The target was a BON domain-containing protein from Rhizobium, possibly a single domain of it.

Target sequence: MKFGPDNYNHEERCSQGHSSASTIATIEAALSADPEIDSSAIEIRMLGPVVLLEGFITKAVDRDKAISLAAMIVGWENVHDRMLSRFPTQ

Starting antibody Fv, with heavy (HC) and light (LC) chains each numbered sequentially: VH: QVQLVQSGAEVKKPGASVKVSCKASGYTFTFYNIHWVRQAPGQGLEWMGTIILYNGGTNYAQKFQGRVSMTRDTSTSTVYMELSSLRYEDTAVYYCARPQSSASSSGSYSGAIALEYWGQGTLVTVSS VL: QSVLTQPASVSGSPGQSITISCTGTSSDVEAYDFVSWYQQHPGKAPKLMIYEANKRPSGVSSRFSGSKSGNTASLTISGLQAEDEADYYCFSFAGDDAWVFGGGTKLTVL

Modelled complex:
């Protein structure tokens, strides 16, 4: 009795920006729109309603900016920072 | 410090609607989502949905999709949950709840999603 | 449709330790790093006891501890006391954008 993949509750929802793909796209657009952030190595993954920020940042200030932009979209409690720092060693 | 104060008990007839309010204080209202959770007599906790207070976006449990509406008024720091087409089985205590305050630890930010702050509950009785 | 299964009841004697399980159906076991546990006495709102599987909020007794293994989270109460008699719920996400409570466990202290 299944009509699609293993996702039972999700594709019929209203257009309030709650699908994983829609949420990722919205956060990616917000990151790309900020010229002060190097977001090219930031990866976004969803774990249920939680946004996982993964990948790399090259400037310490980009971490806080990326977290804040994601939090404005999903709420602060739903953002989890797993980004690694890739700073110049010299 | 953080407080969530809900509107008083309601008695409604089947087919009516109810709108429960949750007034928040002691923190920056738009920084945290608000969840709604209900509990029918003698039964367990049931998550109904959440509202993102920064932008007003909502996430509803599929069971309530089409019958529930969550809104906010940032000028009064108040969240509303409206449940329509009431049935006898909607008799329950309705809670609003807020996540823990977020914290940064060891140079990493980790959102705190567990529900630490709860309103006192609002009994809604559906009776003819 | 609950994706979190708890035993309906558990019991113990004062001073003993008891464990309440919460088993999910998701193969992505990372989801269970976000489980939280709530205690509820009759007529009261739930109280957060454990978050992120094994962390205690300020003001919660160290007699309460949490753990997880695979798709099962566990709440352990050591040094059981009469006031621990309550209903206990686990809470985690279900699917992309939803949260769910376990069915609840009634703890009786005999």
């Amino acid at each position: 009795m299944k009509f699609g993949p293993d996702n039972y509750n999700h594709e019929e929802r209203c257009s309030q920006g709650h699908s994983s793909a829609s949420t990722i796209a919205t956060i990616e657009a917000a990151l790309s729109a900020d010229p002060e952030i190097d977001s090219s190595a930031i990866e976004i993954r969803m774990l249920g309603p939680v946004v996982l920020l993964e990948g790399f940042i090259t400037k310490a200030v980009d971490r806080d900016k990326a977290i804040s932009l994601a939090a404005m979209i999903v709420g602060w409690e739903n953002v989890h920072d797993r980004m690694l720092s890739r700073f110049p060693t010299q | 410090q953080v407080q969530l104060v809900q509107s008083g008990a309601e008695v409604k007839k089947p087919g009516a609607s109810v709108k429960v309010s949750c007034k928040a204080s002691g923190y920056t209202f738009t920084f945290y989502n608000i969840h709604w959770v209900r509990q029918a007599p003698g039964q367990g906790l049931e998550w109904m949905g959440t509202i993102i207070l920064y932008n007003g976006g909502t996430n509803y449990a599929q069971k309530f999709q089409g019958r529930v509406s969550m809104t906010r008024d940032t000028s009064t720091s108040t969240v509303y949950m409206e449940l329509s087409s009431l049935r006898y089985e909607d008799t329950a205590v309705y809670y609003c709840a807020r996540p823990q305050s977020s914290a940064s630890s060891s140079g990493s930010y980790s959102g705190a999603i567990a529900l630490e702050y709860w309103g006192q509950g609002t009994l809604v009785t559906v009776s003819s | 449709q609950s994706v979190l299964t708890q035993p309906a009841s558990v019991s113990g004697s004062p001073g003993q330790s008891i464990t309440i399980s919460c088993t999910g159906t998701s193969s992505d076991v990372e989801a269970y790093d976000f489980v939280s546990w709530y205690q509820q006495h009759p007529g009261k709102a739930p109280k957060l006891m454990i978050y992120e599987a094994n962390k205690r909020p300020s003001g919660v007794s160290s007699r309460f501890s949490g753990s997880k293994s695979g798709n099962t989270a566990s709440l352990t109460i050591s040094g059981l006391q009469a006031e621990d008699e309550a209903d206990y719920y686990c809470f985690s996400f279900a699917g992309d954008d939803a949260w769910v409570f376990g069915g609840g466990t009634k703890l009786t202290v005999l």

All structures and binding changes here were computed predictions rather than experimental observations.

The first round made the CDR-L3 swap LC W99->Y, which left predicted binding about as it was. Both rings rested on target P49, and the tyrosine added a hydrogen bond to target N78. However, the pose shifted, and HC Y109 and S110 lost hydrogen bonds to target D81 and H80, perhaps cancelling the gain. The starting design remained the parent sequence.

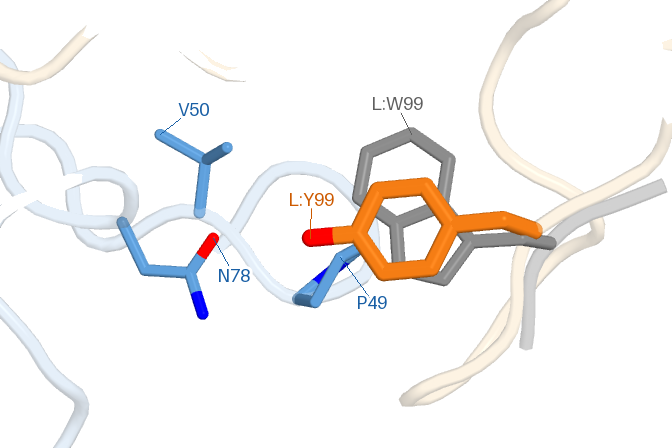
LC W99->Y near target P49, V50 and N78, with the old side chain gray, the new one orange and target residues blue. The close-ups each come from a single predicted structure, whose polar contacts are dashed; the text goes by what most predictions agree on, which may be fewer bonds.

Introducing HC G57->R in CDR-H2 and HC P99->W in CDR-H3 lowered predicted affinity. G57 had made no steady contact, while P99 had lain against target E77. The variant could not be placed reliably, so neither swap could be singled out, and both were dropped.

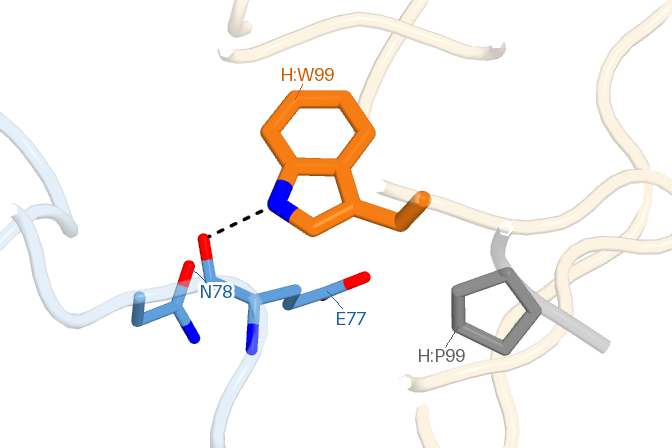
HC P99->W beside target E77 and N78.

Put simply, combining HC Y32->L, HC I52->M and LC W99->Y made the modelled binder stick more tightly. In CDR-H1, Y32 had only grazed target E77, whereas leucine settled against target W76. CDR-H2 position 52 made faint contact with either side chain, and LC Y99 again bonded to target N78. As the pose shifted, HC F31 gained packing on target A71 and M72 and a backbone hydrogen bond with W76, while HC Y109 lost several contacts. This round could not apportion the credit, and all three swaps entered the parent sequence.

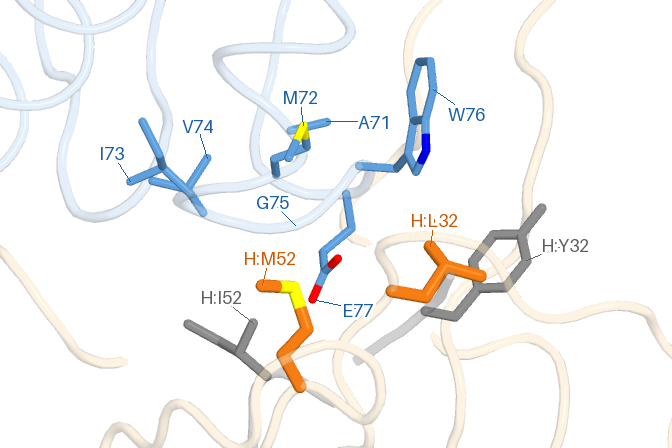
HC I52->M and Y32->L along target residues A71 to E77.

The CDR-L3 swap LC D97->E strengthened predicted binding. Aspartate had scarcely reached target H18 and P49. Glutamate lay against target S19 and P49 and hydrogen-bonded to S20 and T23 in a target helix. Its extra methylene probably brought the same charge within reach of those hydroxyl-bearing residues. The swap was carried forward.

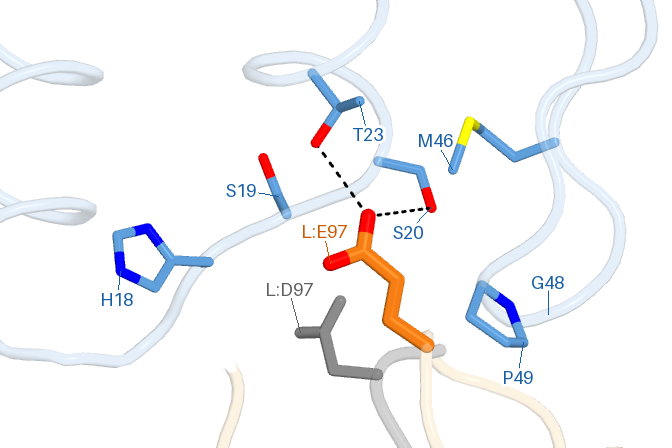
LC D97->E among target H18, S19, S20, T23, G48 and P49.

Introducing HC P99->D sharply lowered predicted affinity and was rejected. Like proline, aspartate touched target E77, but it placed one negative charge beside another, and HC N55 lost its hydrogen bond to the backbone of target M72. Considering the earlier tryptophan variant too, a compact, uncharged residue seemed to suit this spot.

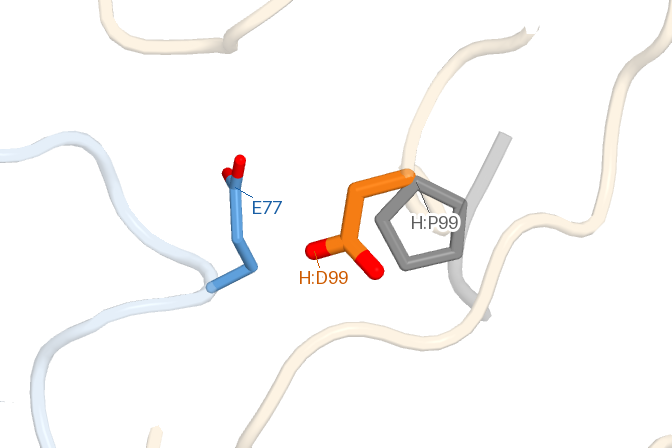
HC P99->D next to target E77.

In short, the reversion HC L32->Y made the modelled binder hold far less tightly. Tyrosine still met target W76, but HC F31 lost its packing on target M72 and its backbone bond with W76, and HC N55 lost its bond to M72. This isolated leucine's value, suggesting that the smaller side chain let neighboring residues seat properly. Leucine stayed.

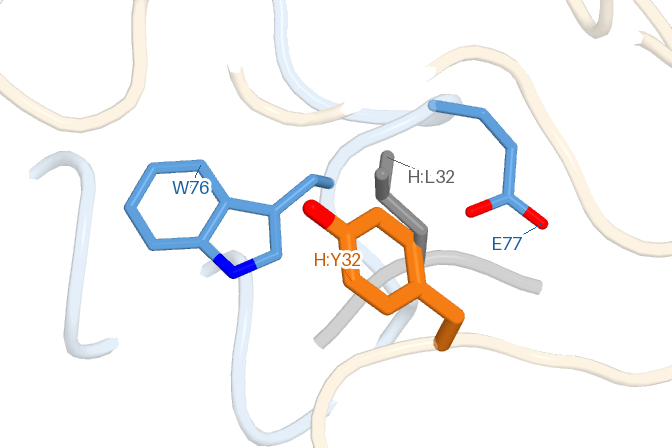
HC L32->Y beside target W76 and E77.

The paired swaps LC F34->W in CDR-L1 and LC Y99->L in CDR-L3 greatly weakened predicted binding. F34 had nestled against target L47, V50 and H80, while Y99 had engaged target P49 and N78. No dependable pose emerged. Crowding by tryptophan or loss of the tyrosine hydroxyl could have been responsible, and neither swap was kept.

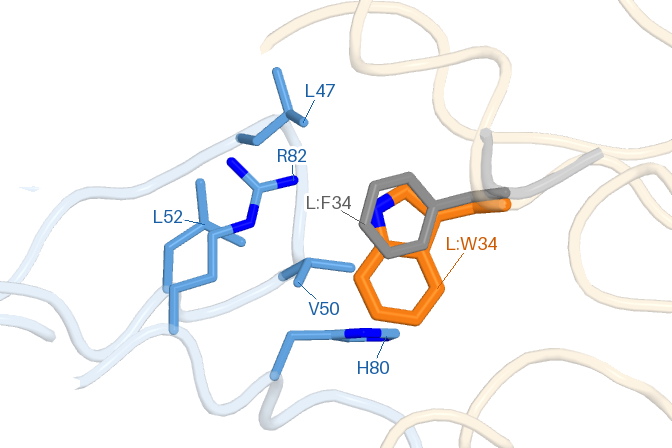
LC F34->W, overlaid on the earlier design's pose, with target L47, V50, L52, H80 and R82.

Introducing HC H35->K into CDR-H1 reduced predicted affinity. Histidine had hydrogen-bonded to target E77, whereas lysine hardly reached it despite the opposite charge. HC N55 and LC Y99 also lost hydrogen bonds, although others formed to target Q16 and S20. Placement apparently mattered more than charge, and histidine was retained.

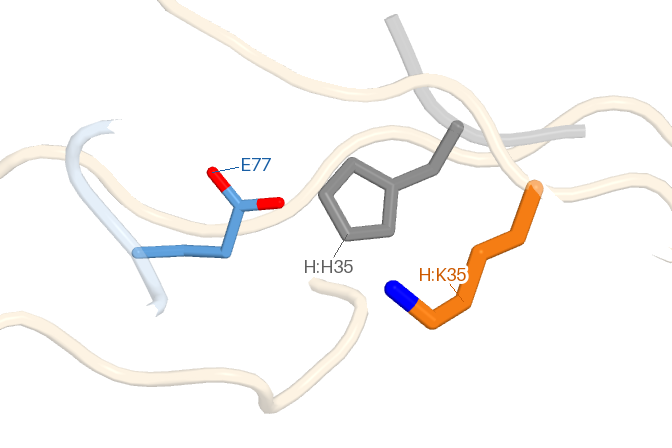
HC H35->K near target E77.

In plain terms, LC D28->V left the modelled binder sticking much as before. This CDR-L1 aspartate had only brushed target R45 and L47, and valine only brushed L47, so there was probably little to lose or gain. The parent sequence was unchanged.

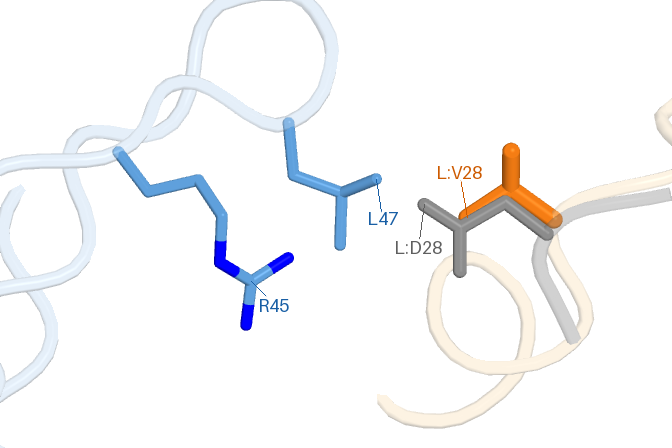
LC D28->V near target R45 and L47.

The CDR-H2 swap HC Y54->P severely weakened predicted binding and was discarded. Both residues leaned on target M72, but HC F31 lost its backbone hydrogen bond with target W76. Proline restricts the backbone and lacks an amide hydrogen, so it may have disturbed how the heavy-chain loops sat.

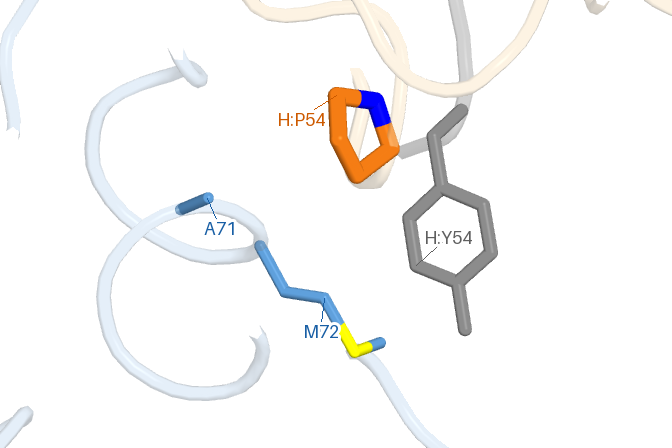
HC Y54->P near target A71 and M72, with the old binder overlaid on the new pose.

Introducing LC E30->G into CDR-L1 cut predicted affinity steeply. Although close to the like-charged target E54, the glutamate had formed salt bridges with target R45 and R82 and rested on L47. Glycine could supply none of that, which probably explained why the variant found no convincing pose. Glutamate stayed.

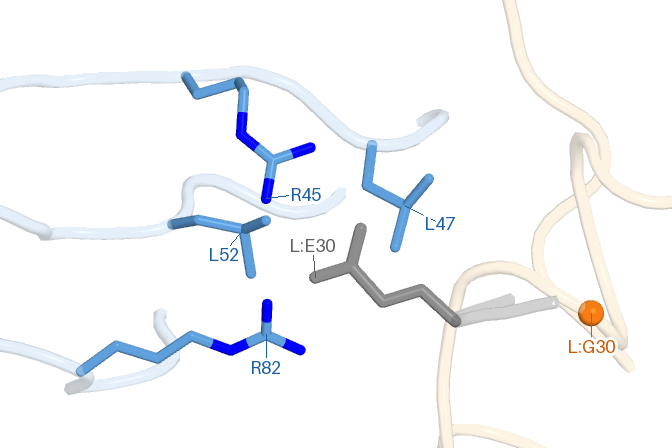
LC E30->G, overlaid on the earlier design's pose, with target R45, L47, L52 and R82.

Put simply, HC G111->D made the modelled binder stick less tightly. This CDR-H3 glycine had used its backbone to hydrogen-bond with target V79 and H80, in a strand. Aspartate lost those bonds and merely skimmed target W76 and E77. The close approach probably left little room for a side chain, and glycine was kept.

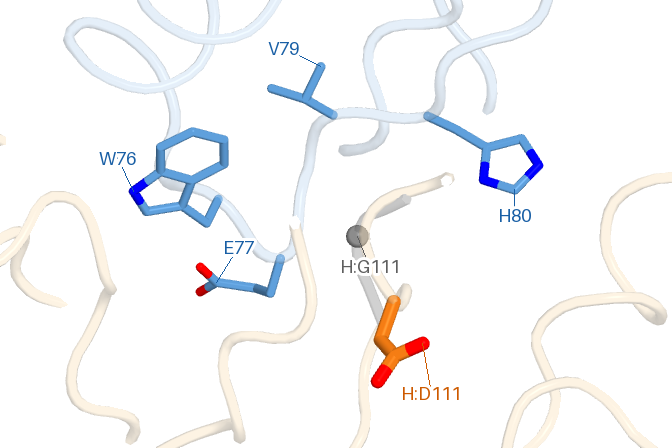
HC G111->D with target W76, E77, V79 and H80.

The CDR-H2 swap HC T58->Q, together with LC F93->V in CDR-L3, strengthened predicted binding. Neither residue at HC 58 made steady contact. Phenylalanine had spread across target L47, G48, P49 and V50, whereas valine touched only P49. HC Y54 also left target M72, and LC E30 left target L47. These contacts did not explain the gain, and neither swap was tested alone. Both joined the parent sequence.

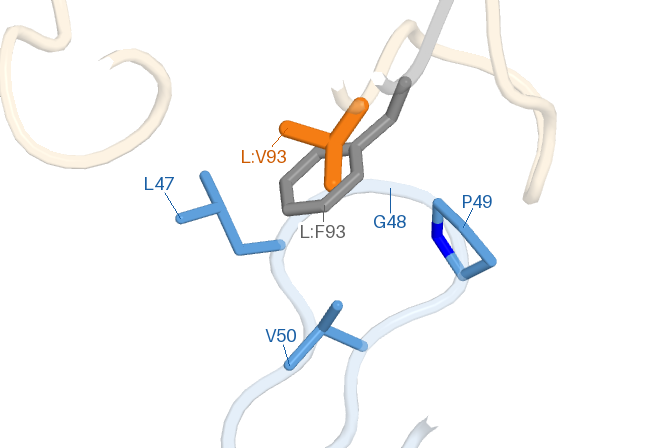
LC F93->V against target L47, G48, P49 and V50.

Introducing HC N33->W into CDR-H1 lowered predicted affinity drastically. Tryptophan preserved the bond to the backbone of target V74 and its own backbone bond to target E77, but lost asparagine's side-chain bond to E77. HC H35 also let go of E77, and HC L32 of W76. The large ring likely disrupted a closely fitted polar network, so it was rejected.

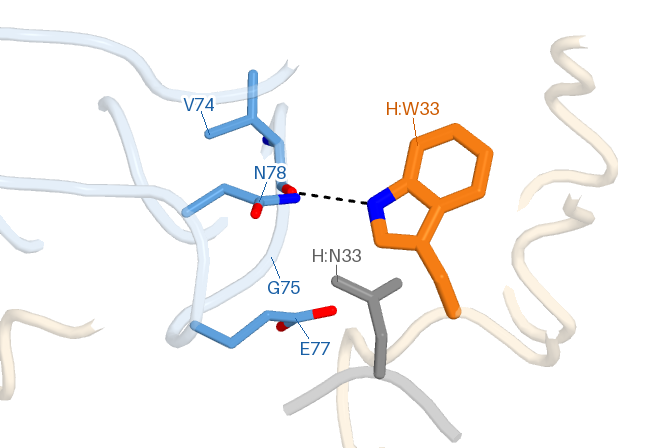
HC N33->W among target V74, G75, E77 and N78.

In short, LC V93->W loosened the modelled binder's grip. Tryptophan extended valine's contact with target P49 to L47, G48 and V50, but the pose shifted and LC E97 lost its packing on target M46 and G48. As with phenylalanine, broader coverage accompanied a poorer prediction, perhaps because a large ring displaced its neighbors. Valine remained.

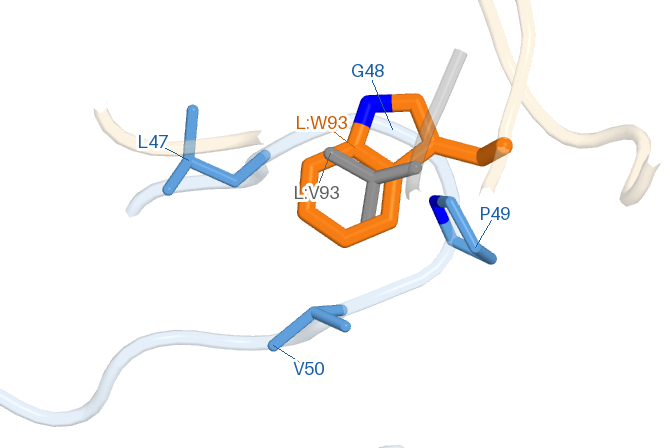
LC V93->W against target L47, G48, P49 and V50.

The CDR-H3 swap HC Y109->P left predicted binding essentially unchanged. In this parent sequence, the tyrosine's only steady contact was with target W76, and proline preserved it. The pose moved and HC F29 also reached W76, possibly making up for the smaller ring. Tyrosine was retained.

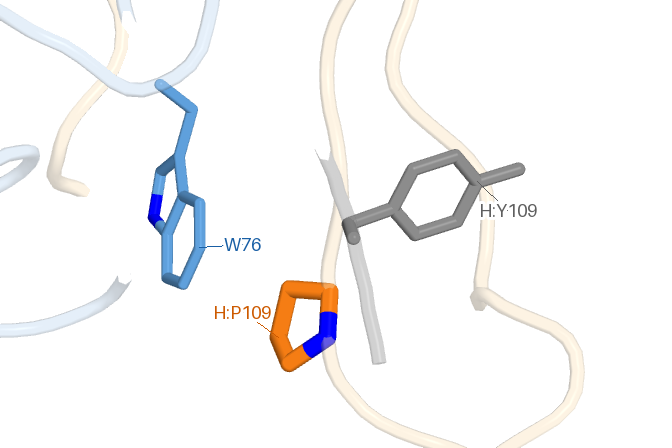
HC Y109->P beside target W76, with the old binder overlaid on the new pose.

Introducing HC A112->T into CDR-H3 raised predicted affinity. Both side chains made only glancing contact with target E77, so the benefit was probably indirect. LC E97 gained packing and a hydrogen bond to the backbone of target S20, and LC E30 no longer sat close to target E54. Meanwhile, HC L32 moved from target W76 to E77, and HC H35 lost its bond to E77. The swap was kept.

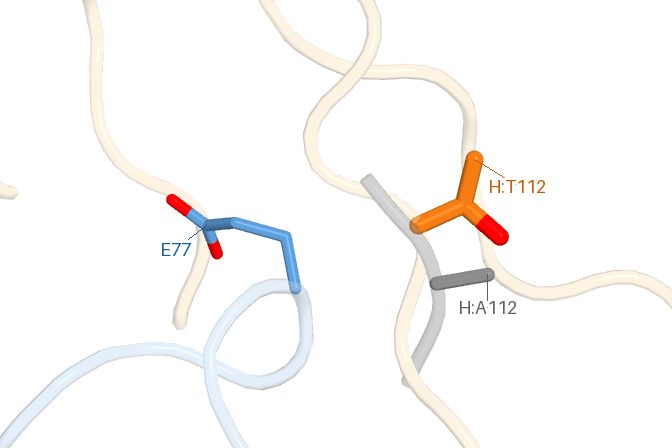
HC A112->T near target E77.

This design was the best overall, with a confidently modelled interface and far stronger predicted binding than the start. It carried HC Y32->L, I52->M, T58->Q and A112->T, along with LC F93->V, D97->E and W99->Y.

Final sequence: VH: QVQLVQSGAEVKKPGASVKVSCKASGYTFTFLNIHWVRQAPGQGLEWMGTIMLYNGGQNYAQKFQGRVSMTRDTSTSTVYMELSSLRYEDTAVYYCARPQSSASSSGSYSGTIALEYWGQGTLVTVSS VL: QSVLTQPASVSGSPGQSITISCTGTSSDVEAYDFVSWYQQHPGKAPKLMIYEANKRPSGVSSRFSGSKSGNTASLTISGLQAEDEADYYCFSVAGDEAYVFGGGTKLTVL

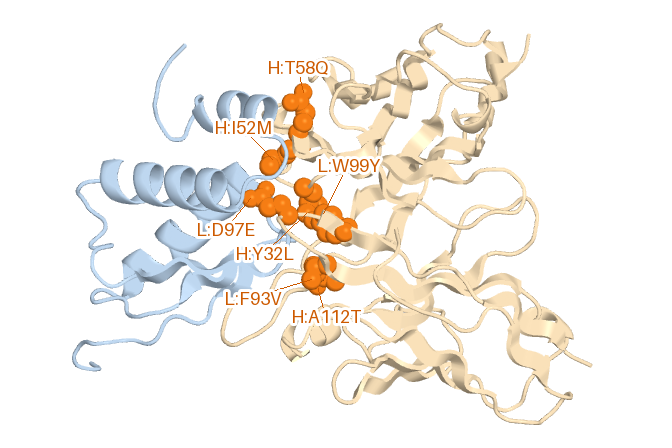
The final complex, with the target pale blue, the binder pale orange and side chains that differ from the start as orange spheres.

Around target W76 and E77, the predictions favored a close fit: leucine at HC 32, a small hydrogen-bonding asparagine at HC 33, histidine over lysine at HC 35 and a compact neutral residue at HC 99. Aromatic HC F31 covered target A71, M72 and W76, while glycine at HC 111 let the backbone meet target V79 and H80. Threonine was preferred to alanine at HC 112.

On the light chain, the predictions favored glutamate at LC 30 for target R45 and R82, and another at LC 97, long enough to reach target S20 and T23. The largely nonpolar target patch from L47 to V50 was met by LC F34, V93 and Y99, with valine preferred to tryptophan at 93. The predictions argued against aspartate at HC 99 or 111, large rings at HC 32 or 33, proline at HC 54 and removal of the LC E30 side chain.